Q: The target is a TPR_REGION domain-containing protein from Gongylonema pulchrum: MLFDFQDTHLHIAADLEEKGELRAAEEHYLQAGDWKSAVNMYRNAEQWNDAYRIAKQEGGDAAQKQVSVC

The starting antibody Fv is: VH: DVQLVESGGGLVQPGGSLRLSCTVSGITLSGDFMTWVRQAPGKGLEYIGYISSGGSTGYADSVKGRFTISKDTSKNTVYLQMNSLRAEDTAVYYCARDDAGTLGFDLWGQGTLVTVSS VL: DIQMTQSPSTLSASVGDRVTITCQSSQNYGDFSPVSWYQQKPGKAPKLLIYWADDLESGVPSRFSGSGSGTEFTLTISSLQPDDFATYYCAGEFGGGRYTFGQGTKLEIK

Predicted complex (target, then binder):
Amino acid sequence: MLFDFQDTHLHIAADLEEKGELRAAEEHYLQAGDWKSAVNMYRNAEQWNDAYRIAKQEGGDAAQKQVSVC
Amino acid sequence: DVQLVESGGGLVQPGGSLRLSCTVSGITLSGDFMTWVRQAPGKGLEYIGYISSGGSTGYADSVKGRFTISKDTSKNTVYLQMNSLRAEDTAVYYCARDDAGTLGFDLWGQGTLVTVSS
Amino acid sequence: DIQMTQSPSTLSASVGDRVTITCQSSQNYGDFSPVSWYQQKPGKAPKLLIYWADDLESGVPSRFSGSGSGTEFTLTISSLQPDDFATYYCAGEFGGGRYTFGQGTKLEIK
Repeated sequence: MLFDFQDTHLHIAADLEEKGELRAAEEHYLQAGDWKSAVNMYRNAEQWNDAYRIAKQEGGDAAQKQVSVC
Repeated sequence: DVQLVESGGGLVQPGGSLRLSCTVSGITLSGDFMTWVRQAPGKGLEYIGYISSGGSTGYADSVKGRFTISKDTSKNTVYLQMNSLRAEDTAVYYCARDDAGTLGFDLWGQGTLVTVSS
Repeated sequence: DIQMTQSPSTLSASVGDRVTITCQSSQNYGDFSPVSWYQQKPGKAPKLLIYWADDLESGVPSRFSGSGSGTEFTLTISSLQPDDFATYYCAGEFGGGRYTFGQGTKLEIK
């Protein structure tokens, strides 16, 4: 029991993803700071709107630029 | 420096086999999908397929059943095994990173030429 | 079949011109448009310019822009520079690891 905070969330997320509990897995991927794994999880499950939502929310400079267009 | 370097191209006869390699440096193969794209001489780009961070694969209809994508994370390398090669498979083959944030191919190798000819 | 159809196939223009390249998708995209534009010069790998239909990739000059939704997408270069003469490809992601390039548009100097 020597996992750090990120490793613990990543292990939980991977287990939840394998069980098909994608919304719960997403929460743990995001807590670990690994939003790209959440995007790819949804891409693999063919839940494209959820993949796109996370990519736009977490995409850094691209998300910032997109929000500030006006 | 982040680089993708393809290798293994060459001349092969129809019906033959060839394995291409894509060696990744400056990043690990753990975060993004990796893809193969080919370009026949004087022609446009053609998507071949992908391998996910977890090892799942998918293929374009034109190569399904003949081509296999795999990886060896200990060597930071992605492979394209090409079997039952045909003249129309003659192309420059690129590997590329499929970035999860953009869903675009933001990093490409230089390409390796495969010529399928008698 | 999933297709991206570009027009025109070849475009002749002069430095300083405004040019527009169009791309038609066989699939109607919904709220998100995972459509990209690439530039390719002879003997080189393609370079990502635009993603999400209208987002500019880091390091790409602001004279490049993308637009569109549904089935029609455009790449615009507001004032051509000598470095912009190249072949341009649109591409779309269609779920399930399916991805398709358009046939390309060659932008030539007039």

A: All structures and binding effects here are computed predictions, not laboratory measurements.

Q: With H: and L: marking the sequentially numbered heavy and light chains, and target residues unprefixed, does the first trial, H:D98Y, H:D99S and H:L103K, improve binding?

A: No, predicted binding is far worse. H:Asp98 and H:Asp99 in CDR-H3 form salt bridges with Arg43 and Lys36, while H:Leu103 lies against Arg43 and Tyr52. The variant has no reliable placement. Removing acids and adding lysine probably suits this positive patch poorly, though no single edit can be blamed.

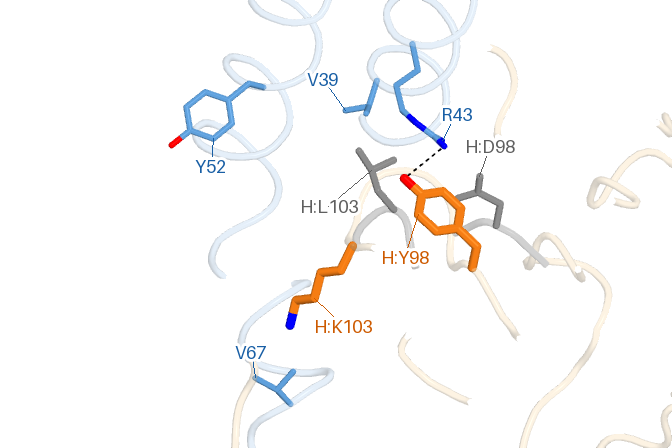
H:D98Y and H:L103K near target Val39, Arg43 and Tyr52, with old side chains gray, new ones orange and target residues blue. Here and below, any dashes link polar atoms that lie close in one sampled model; the description keeps to bonds found in a majority of the models.

Q: Is binding gained or reduced with H:F33M?

A: Neither; the prediction is about unchanged. H:Phe33 in CDR-H1 rests against Asn40 and Arg43, whereas methionine only grazes Arg43. The ring appears dispensable, at least with another hydrophobic side chain replacing it.

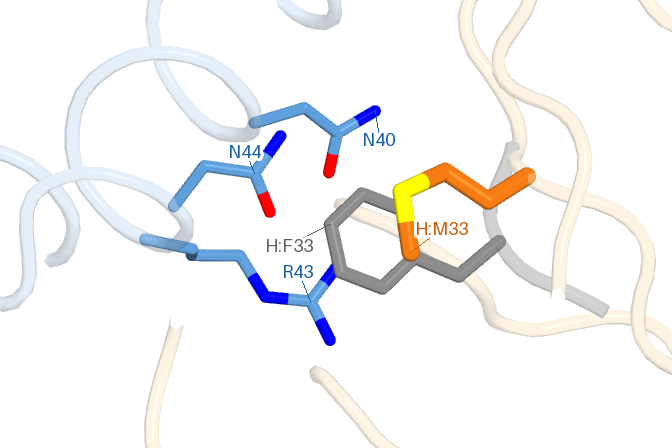
H:F33M with target Asn40, Arg43 and Asn44.

Q: Good or bad for binding: H:G31L?

A: Neither, as modelled. The backbone of H:Gly31 in CDR-H1 hydrogen-bonds to Asn40, which leucine merely brushes. That bond seems to matter little.

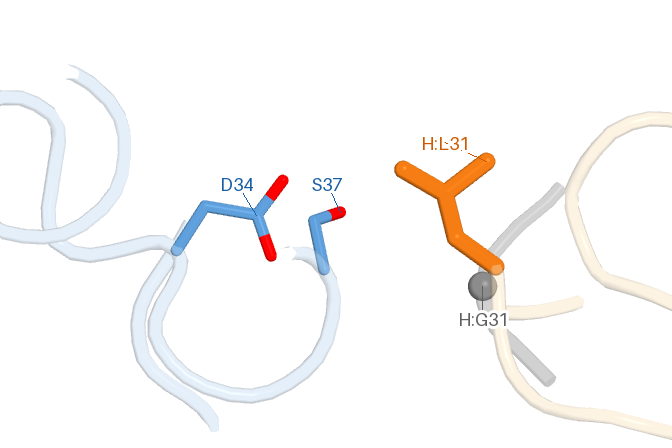
H:G31L with target Asp34 and Ser37.

Q: Does the variant with H:D98E, H:G101E and L:G97R retain less affinity than the current lead?

A: Yes, it is predicted to retain less. H:Asp98 pairs with Arg43, H:Gly101 skims Trp35, Lys36 and Ala55, and L:Gly97 in CDR-L3 skims Trp48. Afterwards the binding position is uncertain. Glutamate preserves the charge at H:98, so its extra length or the lost flexibility of the glycines may be responsible.

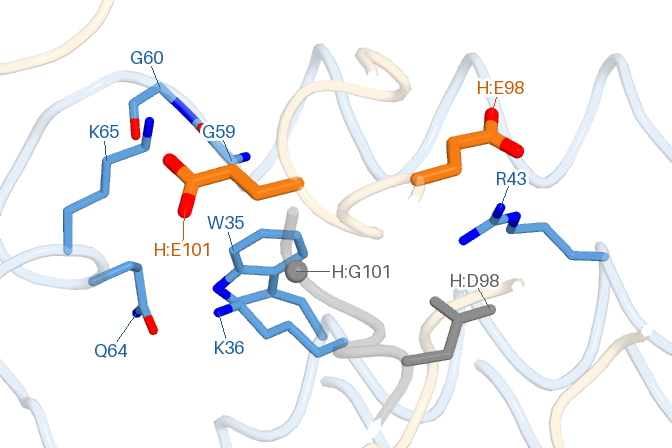
H:G101E and H:D98E with target residues including Trp35, Lys36 and Arg43.

Q: Do H:A100T, L:D55F and L:G97Y improve binding?

A: No, they make computed binding far worse. H:Ala100 in CDR-H3 sits against Lys36 and Val39, L:Asp55 in CDR-L2 lightly touches Lys56 and Gln66, and L:Gly97 grazes Trp48. Every replacement is bulkier, so crowding is plausible, but there is no dependable structure to show it.

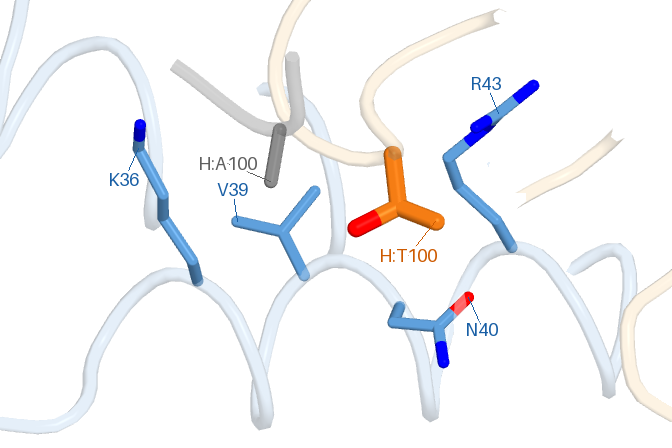
H:A100T with target Lys36, Val39, Asn40 and Arg43.

Q: Is binding gained or reduced with L:F32L?

A: Neither; it is expected to stay about the same. L:Phe32 in CDR-L1 lies against Tyr52, Arg53 and Lys56. Leucine keeps Tyr52 and Lys56, suggesting that a smaller hydrophobic group suffices.

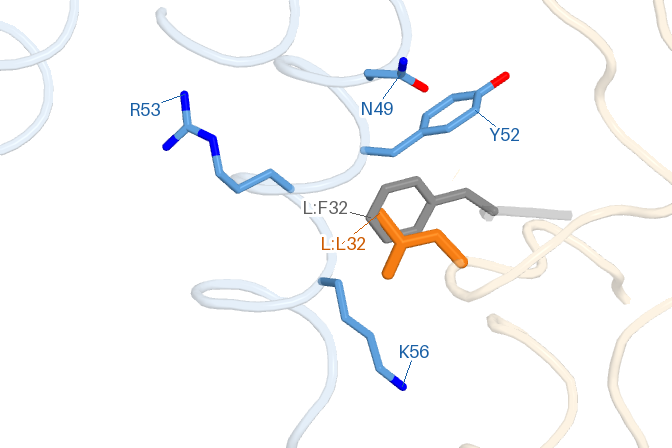
L:F32L with target Asn49, Tyr52, Arg53 and Lys56.

Q: Good or bad for binding: H:F33T, H:A100D and L:E93I?

A: Bad, according to the prediction. These replace H:Phe33 against Asn40 and Arg43, H:Ala100 against Lys36 and Val39, and L:Glu93 in CDR-L3, which salt-bridges Arg43. No convincing complex emerges. Isoleucine cannot pair with arginine, a possible cause, but the edits are not separated.

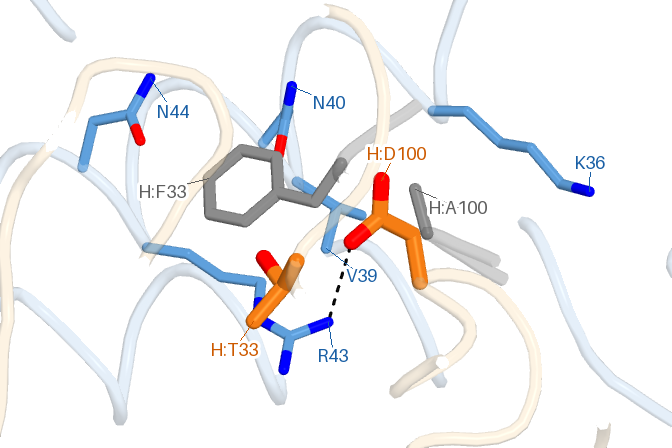
H:A100D and H:F33T with target residues including Lys36, Asn40 and Arg43.

Q: Does the variant with H:Y50N, H:S52Q and L:P34M retain less affinity than the current lead?

A: No, it holds more in the prediction and becomes the current lead. In CDR-H2, neither H:Tyr50 nor its replacement makes lasting target contact. H:Ser52 only brushes Asn44, while the longer glutamine hydrogen-bonds to it. In CDR-L1, L:Pro34 rests on Tyr52, and methionine rests on Trp48 instead.

The binder also shifts. H:Asp106 and L:Glu57 gain salt bridges to Lys65, and L:Tyr99 hydrogen-bonds to Arg43, while H:Leu103 leaves Tyr52 and L:Phe32 leaves Lys56. The new polar contacts may explain the gain, but the credit belongs to the set.

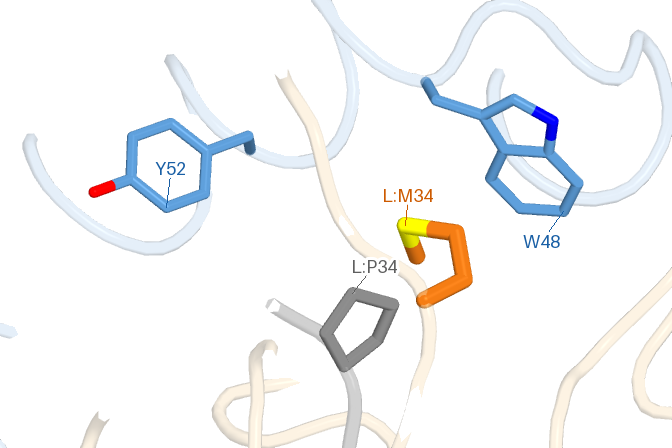
L:P34M with target Trp48 and Tyr52.

Q: Does L:E93F improve binding?

A: No, it makes modelled binding far worse. L:Glu93 salt-bridges Arg43 and lies against Trp48; phenylalanine keeps only the Trp48 contact. The binder moves, and L:Gly96 and L:Tyr99 lose their hydrogen bonds to Arg43. The acid apparently anchors this network.

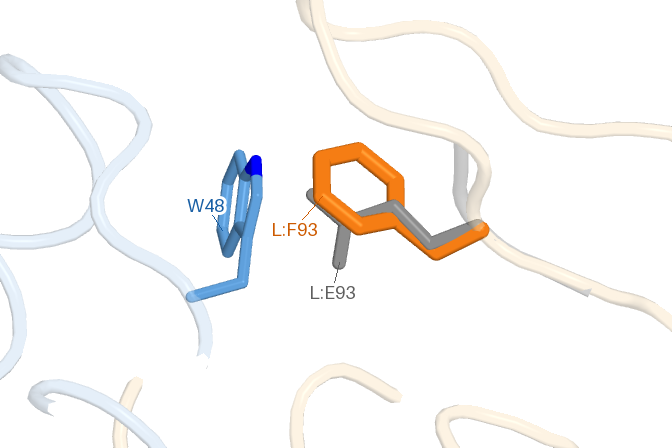
L:E93F with target Trp48, the old binder overlaid on the new pose.

Q: Is binding gained or reduced with H:F33K, L:Q27L and L:F94E?

A: Reduced, as computed. Lysine at H:33 keeps phenylalanine's contact with Asn40 and hydrogen-bonds to Asn44, but brings positive charge close to Arg43. L:27 in CDR-L1 goes from grazing Glu46 and Trp48 to grazing just Trp48, and L:94 in CDR-L3 still brushes both. The L:Gly95 backbone gains a hydrogen bond to Glu46, while L:Gly96 loses its bond to Arg43. Repulsion from Arg43 may contribute.

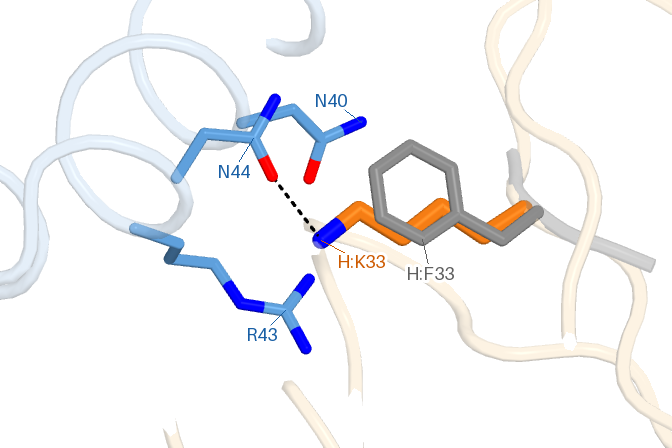
H:F33K with target Asn40, Arg43 and Asn44.

Q: Good or bad for binding: H:D99Q?

A: Bad, by a large predicted margin. H:Asp99 salt-bridges Lys36, and with neutral glutamine the complex cannot be placed with confidence. The aspartate may matter for its charge, for the shape of CDR-H3, or both.

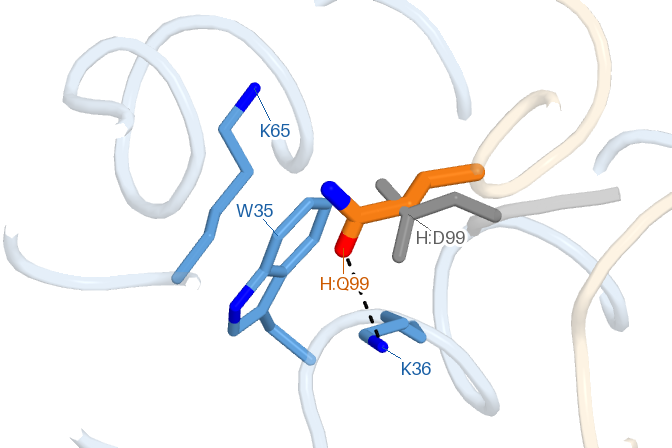
H:D99Q with target Trp35, Lys36 and Lys65.

Q: Does the variant with L:Y51S, L:D55Y and L:G96F retain less affinity than the current lead?

A: Yes, its expected affinity is lower. Framework residue L:Tyr51 rests on Ala62 and hydrogen-bonds to its backbone; serine makes no stable contact. L:55 trades its salt bridge with Lys56 for contact with Ala62. L:96 trades a backbone-to-backbone hydrogen bond with Arg43 for packing and a backbone hydrogen bond with Asn44. The binder shifts, breaking the bridges from H:Asp32 to Lys36 and from H:Asp106 and L:Glu57 to Lys65. The lost charge pairs probably outweigh the new packing.

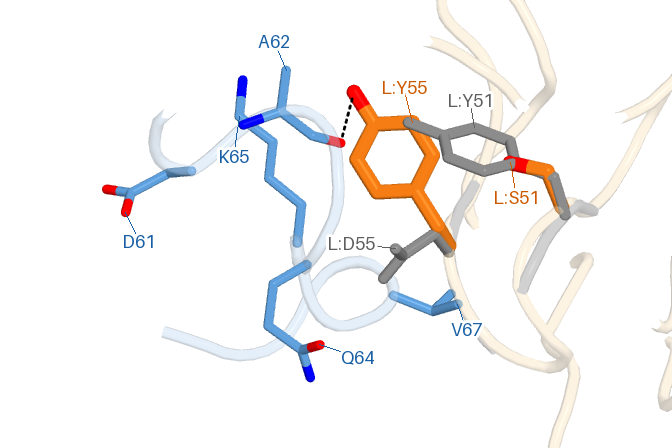
L:D55Y and L:Y51S with target residues including Ala62 and Lys65, the old binder overlaid on the new pose.

Q: Does H:A100Y improve binding?

A: No, the prediction worsens. Alanine fits against Lys36 and Val39, whereas tyrosine meets Lys36 and Asn40. The binder is displaced, and H:Asp32 and H:Asp99 lose their bridges to Lys36. The ring seems too large for this spot.

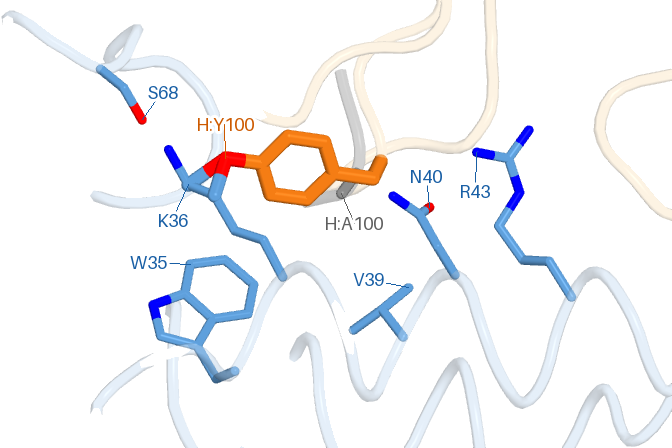
H:A100Y with target residues including Lys36, Val39 and Asn40.

Q: Is binding gained or reduced with L:Y51R?

A: Reduced, in the model. Tyrosine's packing and hydrogen bond with Ala62 give way to a faint touch on Asp61. Bridges from L:Asp55 to Lys56 and from H:Asp106 and L:Glu57 to Lys65 also vanish. Tyrosine may steady this region, and arginine's charge could disturb the pairing.

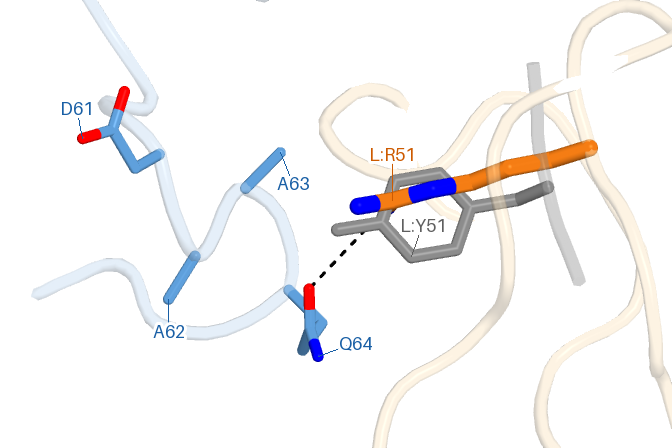
L:Y51R with target Asp61, Ala62, Ala63 and Gln64.

Q: Good or bad for binding: L:M34P?

A: Good, with a large predicted gain, and this reversion becomes the current lead. Proline lies against Trp48 as methionine does, and H:Leu103 now joins it there. H:Ala100 leaves Val39 and H:Asp99 loses its bridge to Lys36, so that bridge alone is unlikely to explain the aspartate's importance. The contacts do not fully account for the gain; proline's rigidity may help. The earlier improvement thus appears to come from the CDR-H2 pair.

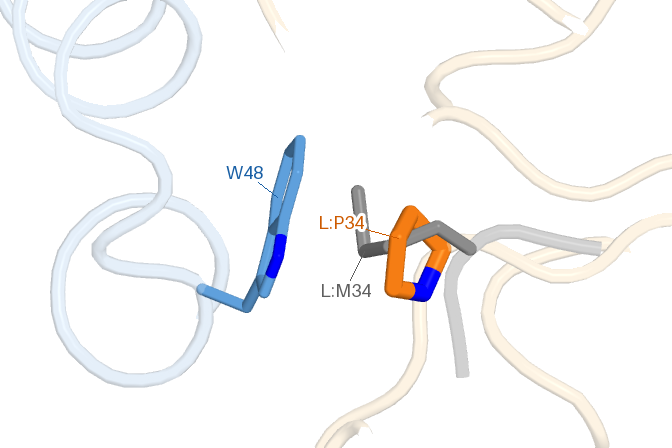
L:M34P with target Trp48.

Q: Does the L:G96L variant retain less affinity than the current lead?

A: Yes, it is computed to retain less. Glycine's backbone hydrogen bond to the Arg43 backbone is replaced by leucine resting on Asn44. H:Ala100 regains Val39, but H:Asp32 loses its bridge to Lys36. As with phenylalanine earlier, adding a side chain seems to keep CDR-L3 from bonding to the Arg43 backbone.

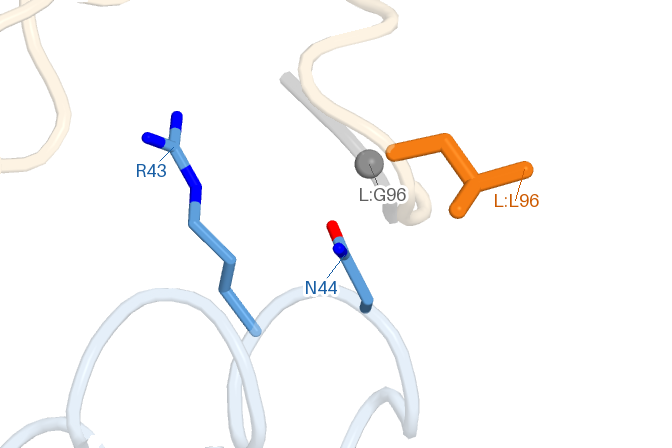
L:G96L with target Arg43 and Asn44.

Q: Which design is best overall?

A: The current lead, which differs from the start only by H:Y50N and H:S52Q. It is predicted to bind far better, with a confidently modelled interface. Its sequence is: VH: DVQLVESGGGLVQPGGSLRLSCTVSGITLSGDFMTWVRQAPGKGLEYIGNIQSGGSTGYADSVKGRFTISKDTSKNTVYLQMNSLRAEDTAVYYCARDDAGTLGFDLWGQGTLVTVSS VL: DIQMTQSPSTLSASVGDRVTITCQSSQNYGDFSPVSWYQQKPGKAPKLLIYWADDLESGVPSRFSGSGSGTEFTLTISSLQPDDFATYYCAGEFGGGRYTFGQGTKLEIK

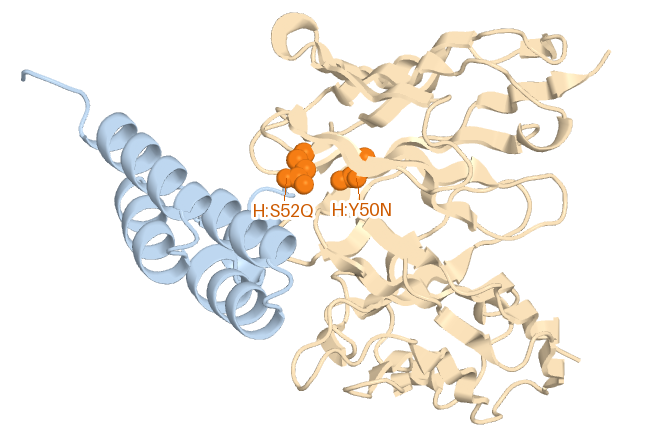
The whole final complex, with the target pale blue, the binder pale orange and side chains that differ from the start as orange spheres.

Q: What does this target want from a binder?

A: The predictions favor surrounding Arg43 with acids at H:98 and L:93, a tyrosine hydroxyl at L:99 and a glycine backbone at L:96. Further acids, H:Asp32, L:Asp55 and L:Glu57, meet Lys36, Lys56 and Lys65 respectively. H:Gln52 reaches Asn44, though its benefit is seen only together with H:Asn50.

Hydrophobic side chains suit the target's aromatics: L:Pro34, L:Tyr29 and H:Leu103 on Trp48, and L:Phe32 and L:Trp52 on Tyr52. The predictions also favor keeping H:Asp99, L:Tyr51 and a small residue at H:100, while H:31, H:33 and L:32 tolerate hydrophobic substitutions in the starting design. They disfavor removing the key acids, placing positive charge near Arg43 or the lysines, and adding bulk at H:100 or L:96.